The target is a bacterial MIP18 family-like domain-containing protein: MSFFQSRADETPDDTRIENRAANSIRSEDKSDRSEQNGEIVHGDGATAELRSAVVEALRTVYDPEIPIDIYELGLVYGVEIDKSQNAFIKMTLTSPMCPVAGELPAEVELKIRQLDEIRSTQLEVVWDPPWSPTMMSEAAKLTLGF

The starting design is a 68-residue minibinder: SNEFAAEKERLVDEIERLMREGGSRAEYERVKREMEELIERVRRAGRPAAARFLEFMYRRFLEFIAAQ

This is the structural model for those sequences.
Amino acid sequence: MSFFQSRADETPDDTRIENRAANSIRSEDKSDRSEQNGEIVHGDGATAELRSAVVEALRTVYDPEIPIDIYELGLVYGVEIDKSQNAFIKMTLTSPMCPVAGELPAEVELKIRQLDEIRSTQLEVVWDPPWSPTMMSEAAKLTLGF
Amino acid sequence: SNEFAAEKERLVDEIERLMREGGSRAEYERVKREMEELIERVRRAGRPAAARFLEFMYRRFLEFIAAQ
């Protein structure tokens, strides 16, 4: 399964355990679909070129409140592309109280649907896990002054 | 470099902890005051992206408190 790429654990026997904080998304349970810094685009129809195109499309979509694109912000939990090039997108929002919450998912659907290889899109807004600042990329954190 | 980075990280982490675990009213009031002070200092330093992010985190915290 090429979608599961483990990162090096800092300390397997954990006699010094505090080294793992930077990779907290590995809270693991049954979340076999993603690594926090790894590939979010999966599925039998997800060629390397299409994966890159999906990520580029997501980088054009910005959160209305935080001036960071939604890919770097960590709002997209996954994009599954089947053999017929139907895309299923799971994403969240930075707050369920956002007054423009419907506009962002619609923009994401449109941007992915516009890719030449994508036949259809379906998007689900999920609230579990809730978004947190730890989901941001290192680049996003640097932009925001962390 | 960013003169506010450590203070931002500490306060953001504390907000996330309080939202996850709950806290006392005194803790909520202290964090509210510290966030207001930090946001003002970041605005005066001319750091609009950082200020916008902190304002978002502050509003999120206030919504959490109101829902308690």

The site combines the target's nonpolar Ile66, Trp131, Pro133, Met136, Leu144 and Phe146 with acidic Glu65 and accessible backbone around Gly145. The binder meets it with its N-terminus and its first and third helices. All structures and binding outcomes here are predicted rather than measured. Every mutation is in the binder.

Q: Asn2, near the N-terminus, touches target Gly145 and hydrogen-bonds to its backbone. With serine in place of Asn2, is predicted binding tightened or loosened?

A: Loosened, by the look of it. The mutant cannot be placed reliably on the target, so there are no contacts to explain why.

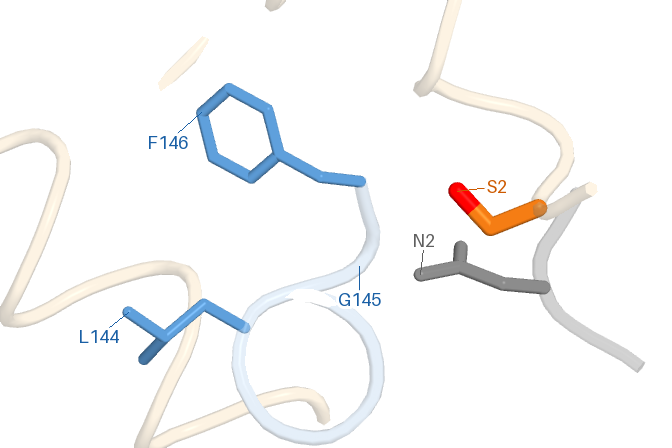
Serine (orange) in place of Asn2 (gray), with target Leu144, Gly145 and Phe146 (blue). Dashes in these pictures mark polar contacts in a single prediction; the description keeps to bonds found in a majority of the models.

Q: Lys8, in the first helix, lies against target Gly145 and Phe146 and hydrogen-bonds to the Leu144 and Gly145 backbone. Is the mutant with methionine in place of Lys8 predicted to bind more tightly than the starting design?

A: Yes, far more tightly, and Met8 is carried forward. It keeps only the Phe146 contact. A flexible nonpolar chain probably suits that ring without the cost of partly burying a charge.

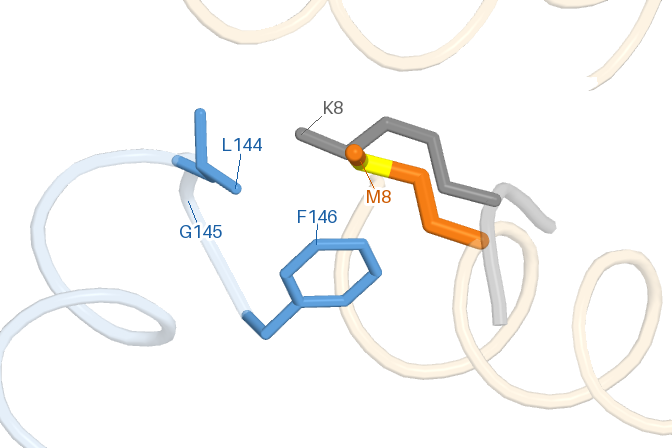
Methionine in place of Lys8, with target Leu144, Gly145 and Phe146.

Q: Met8 touches target Phe146, and third-helix Arg59 forms a salt bridge with target Glu65. Consider isoleucine in place of Met8 and asparagine in place of Arg59. Do they raise, lower or preserve predicted binding?

A: They lower it. Ile8 still meets Phe146, but the salt bridge disappears and the binder shifts. Either the lost charge or isoleucine's branching could be responsible.

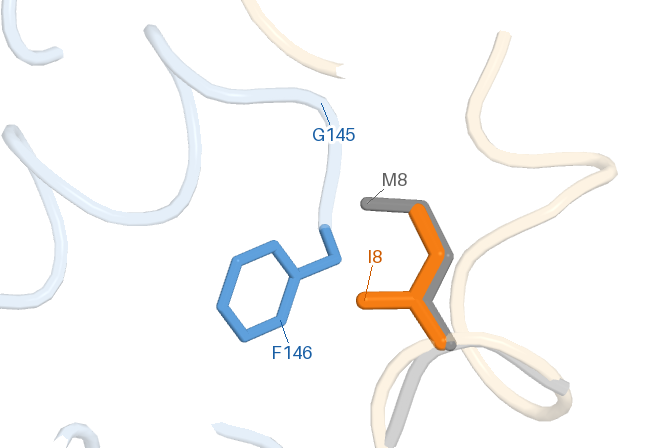
Isoleucine in place of Met8, with target Gly145 and Phe146 and the old binder overlaid on the new pose.

Q: Along the first helix, Met8 meets target Phe146 and Glu16 meets target Pro133. Determine whether predicted binding rises with phenylalanine in place of each.

A: No, it falls sharply. Phe8 touches Pro133 and Phe146, while Phe16 reaches target Thr94 and Trp131. The binder moves, and its Arg52 and Phe56 lose contacts. Together, the rings may be too bulky for the earlier fit.

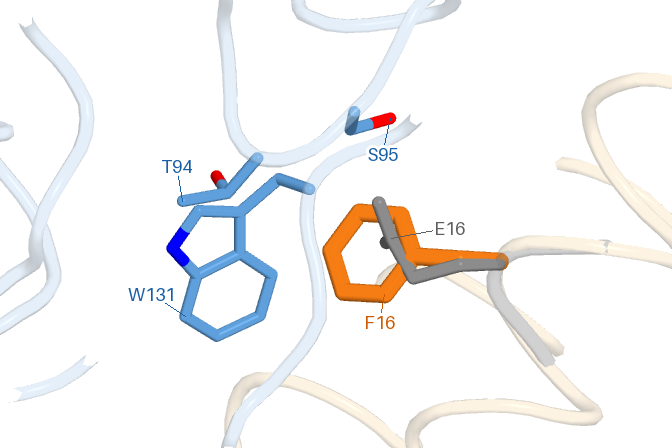
Phenylalanine in place of Glu16, with target Thr94 and Trp131 and the old binder overlaid on the new pose.

Q: Met57, in the third helix, rests on target Pro133. Would phenylalanine in place of Met57 disrupt predicted binding?

A: Yes, it weakens. Phe57 still touches Pro133, but the binder shifts, trading contacts at its Glu16 and Arg52 for others. A rigid ring may fit here less easily than pliable methionine.

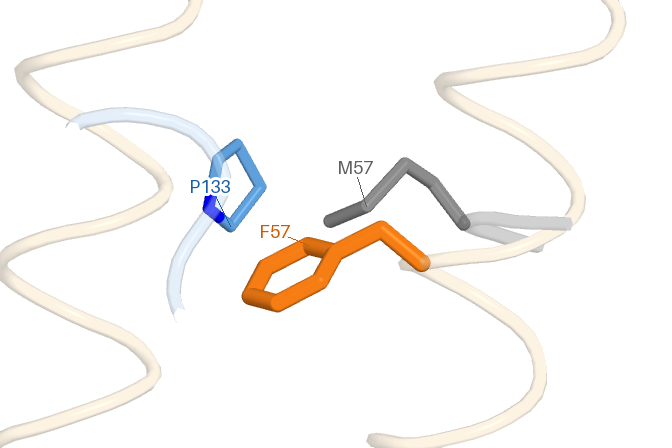
Phenylalanine in place of Met57, with target Pro133.

Q: Asn2 hydrogen-bonds to target Gly145, while second-helix Glu40 has no lasting target contact. Is predicted binding gained or reduced with serine in place of Asn2 and aspartate in place of Glu40?

A: Gained, and both are kept. Ser2 settles against Gly145 and adds a hydrogen bond between the backbones, while Asp40 stays off the interface. Since serine alone hurt the starting design, its value may depend on Met8, or Asp40 may contribute indirectly.

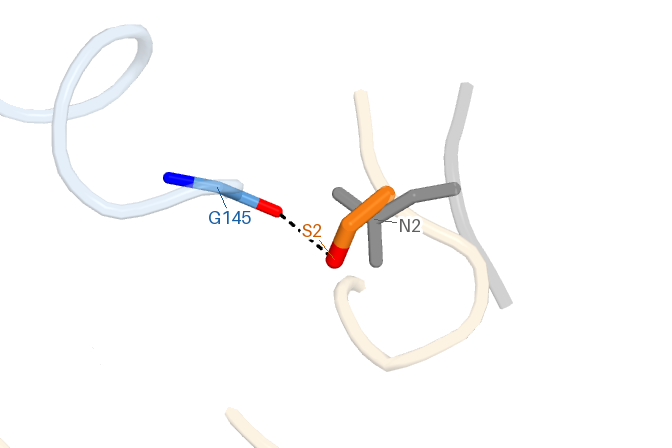
Serine in place of Asn2, with target Gly145.

Q: In the first helix, Glu9 has no regular target partner and Val12 touches target Pro133. With leucine in place of Glu9 and isoleucine in place of Val12, is modelled binding tightened or loosened?

A: Greatly loosened, it seems. Both new residues reach target Phe146, and Ile12 keeps Pro133. These added nonpolar contacts do not explain the loss.

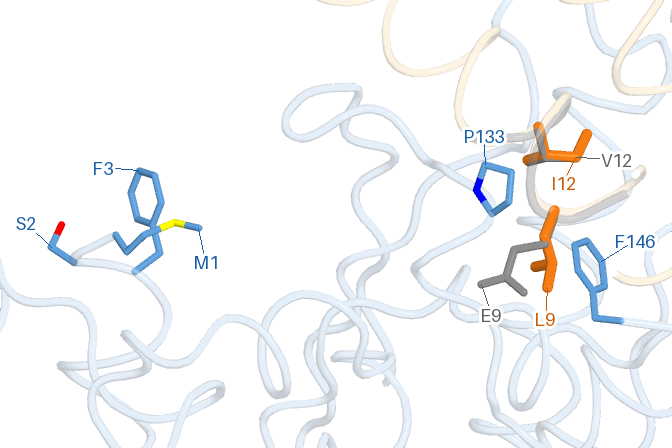
Leucine in place of Glu9 and isoleucine in place of Val12, with target Pro133 and Phe146.

Q: Loop residue Arg47 grazes target Gly145, while third-helix Phe53 sits among target Ile66, Pro133, Met136, Leu144 and Phe146. With leucine in place of Arg47 and tyrosine in place of Phe53, is the mutant expected to bind more tightly than the best design so far?

A: No, less tightly. Leu47 makes no lasting contact, and Tyr53 loses Pro133. A hydroxyl may suit this nonpolar pocket poorly, though either mutation could be the cause.

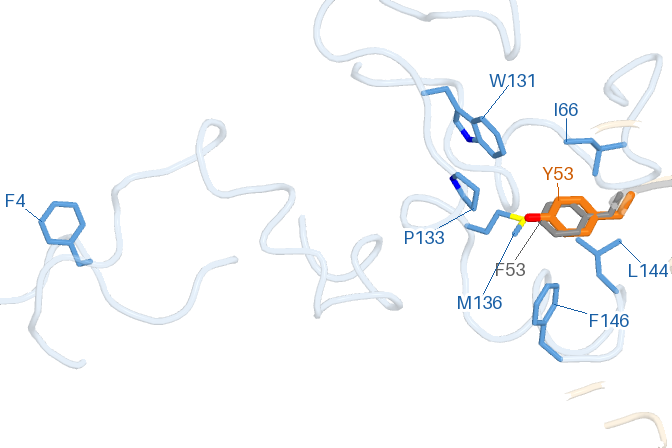
Tyrosine in place of Phe53, with target Ile66, Pro133, Met136, Leu144 and Phe146.

Q: Met8 touches target Phe146, while first-helix Asp13 is off the interface. Consider threonine in place of Met8 and glutamate in place of Asp13. Do they raise, lower or preserve computed binding?

A: They lower it. Thr8 keeps Phe146 and Glu13 finds no partner, but binder Ser2 loses part of its hold on target Gly145. Short, polar threonine may cover the ring less well, although its effect is not isolated.

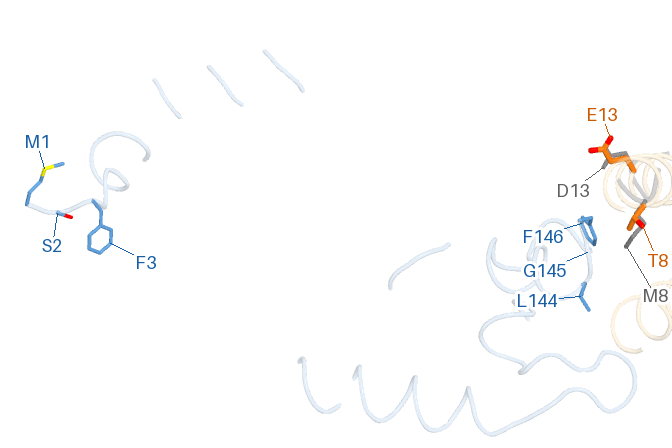
Threonine in place of Met8 and glutamate in place of Asp13, with target Leu144, Gly145 and Phe146.

Q: Asp13 lacks a target partner, and third-helix Ala50 just brushes target Leu144. Determine whether predicted binding rises with proline in place of Asp13 and glutamine in place of Ala50.

A: No, it falls. Gln50 hydrogen-bonds to the Leu144 backbone and touches target Gly145. Pro13 stays off the interface, but proline tends to break helices, which may outweigh those gains.

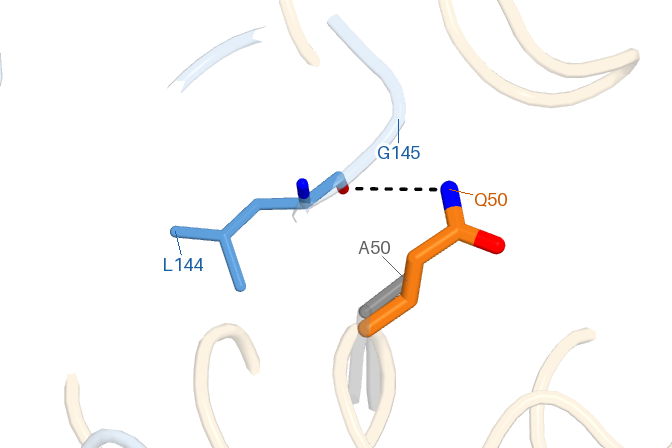
Glutamine in place of Ala50, with target Leu144 and Gly145.

Q: Phe56, in the third helix, covers target Glu65, Ile66, Thr94 and Trp131. Would valine in place of Phe56 disrupt predicted binding?

A: No, it looks about the same, and Phe56 stays. Val56 reaches only Glu65, and the binder shifts, pulling its Ser2 off target Gly145. New contacts from Met8 to target Pro133 and Met136 may compensate.

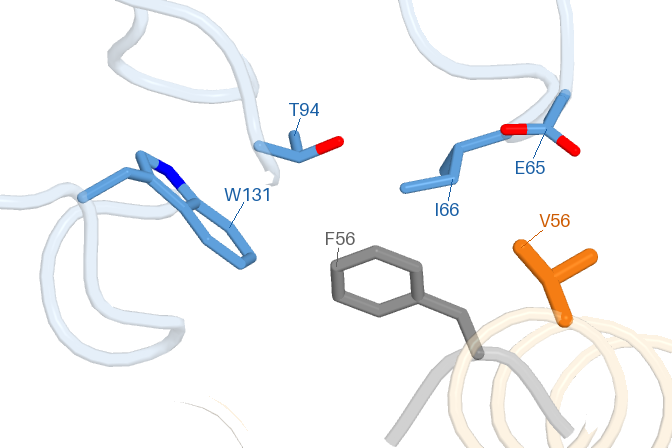
Valine in place of Phe56, with target Glu65, Ile66, Thr94 and Trp131.

Q: Third-helix Arg52 hydrogen-bonds to the target backbone at Pro64 and Glu65 and leans on Pro67. Is modelled binding gained or reduced with isoleucine in place of Arg52?

A: Neither; it is essentially unchanged, so Arg52 stays. Ile52 keeps only Pro67, suggesting that those hydrogen bonds add little net benefit.

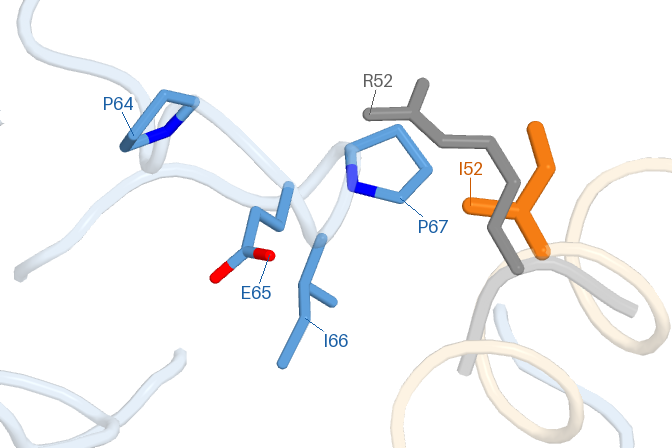
Isoleucine in place of Arg52, with target Pro64, Glu65 and Pro67.

Q: Third-helix Ala49 skims target Pro67, Thr143 and Leu144, while Met57 rests on target Pro133. With phenylalanine in place of Ala49 and tryptophan in place of Met57, is predicted binding tightened or loosened?

A: Loosened a great deal. Phe49 only grazes Leu144, and Trp57 adds target Trp131, but the binder shifts and its Ser2 leaves target Gly145. The larger rings plausibly force the move.

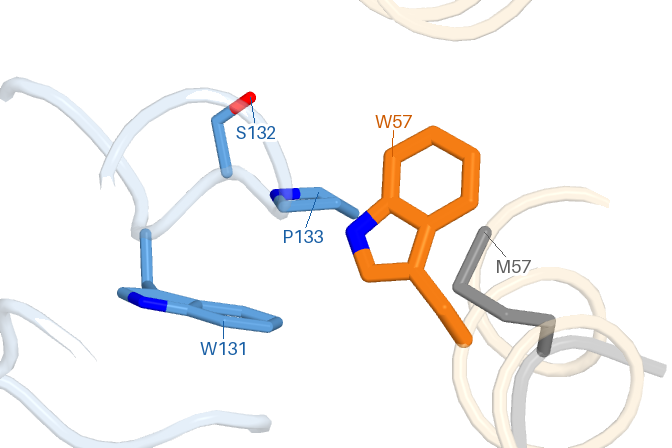
Tryptophan in place of Met57, with target Trp131, Ser132 and Pro133.

Q: Met8 touches target Phe146, and Phe53 fills the adjoining nonpolar pocket. With phenylalanine in place of Met8 and asparagine in place of Phe53, is the mutant predicted to bind more tightly than the best design so far?

A: No, far less tightly, and no reliable bound arrangement emerges. Small, polar asparagine probably leaves the pocket unfilled, though Phe8 may share the blame.

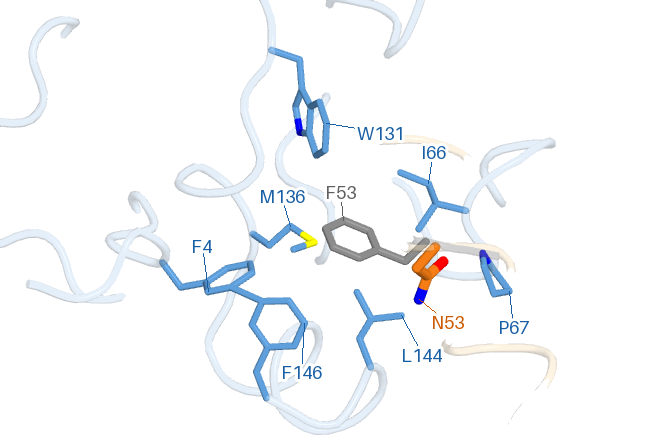
Asparagine in place of Phe53, overlaid on the earlier pose, with target Ile66, Met136, Leu144 and Phe146.

Q: In the third helix, Ala50 brushes target Leu144 and Glu63 has no lasting target contact. Consider glycine in place of Ala50 and aspartate in place of Glu63. Do they raise, lower or preserve predicted binding?

A: They raise it, and both are kept. Neither position changes partners, but Met8 now also touches target Gly145. Glycine may allow a closer approach, although the two mutations' effects cannot be separated.

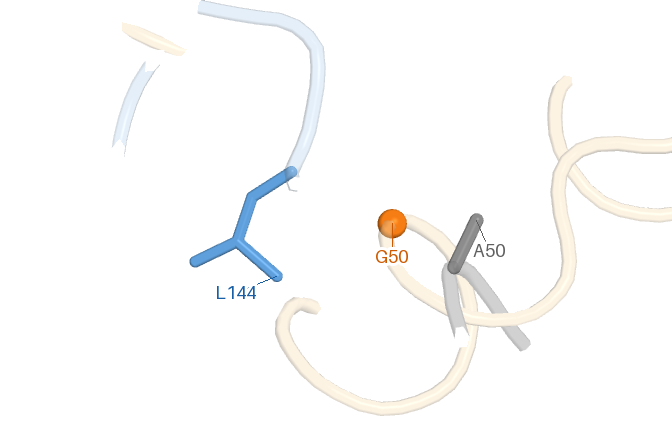
Glycine in place of Ala50, with target Leu144.

Q: Glu9 now lies against target Phe146, and Met57 against target Pro133. Determine whether computed binding rises with aspartate in place of Glu9 and phenylalanine in place of Met57.

A: No, it falls steeply. Asp9 forms a salt bridge with target Lys141 and Phe57 keeps Pro133, but the binder moves and its Ser2 loses target Gly145. Phe57 hurt on its own earlier, so it probably contributes.

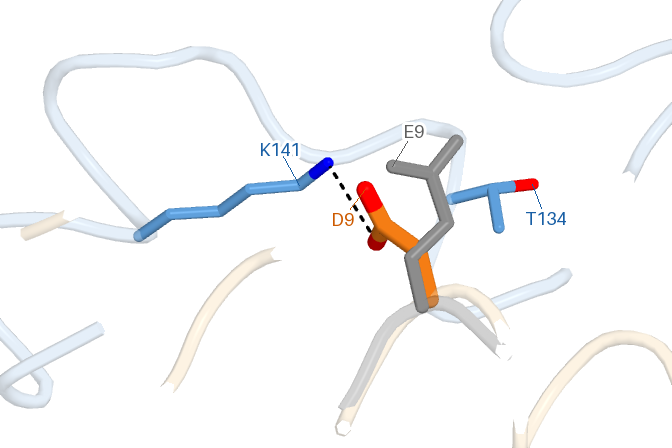
Aspartate in place of Glu9, with target Thr134 and Lys141 and the old binder overlaid on the new pose.

The best design overall carries Ser2, Met8, Asp40, Gly50 and Asp63. It has a confidently modelled interface and is predicted to bind far better than the starting design.

Its sequence is: SSEFAAEMERLVDEIERLMREGGSRAEYERVKREMEELIDRVRRAGRPAGARFLEFMYRRFLDFIAAQ

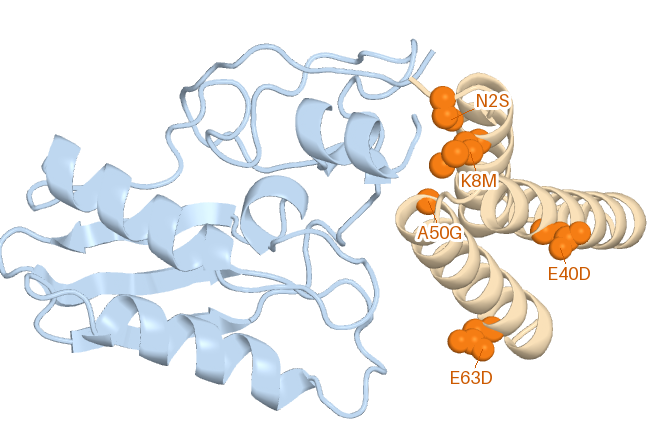
The final complex, with the target pale blue, the binder pale orange and the changed side chains as orange spheres.

Against this target, the predictions favor a closely fitted nonpolar face. Binder Phe53 supplies an aromatic ring for the central pocket, Met8 and Met57 lay flexible chains on target Phe146 and Pro133 respectively, and compact Val12 touches both. Methionine at position 8 is the clearest single gain. Small residues at binder positions 2 and 50, beside target Gly145 and Leu144, also appear favored, though each improvement includes a second mutation. Binder positions 52 and 56 each tolerate a smaller nonpolar residue.

The predictions disfavor aromatic rings at binder position 57. On the weaker evidence of paired mutations, they also disfavor polar groups at 53, branched or aromatic residues at 8, and extra bulk or proline in the first helix. Added contacts alone are a poor guide, and no mutant that shifts the binder's pose improves predicted binding.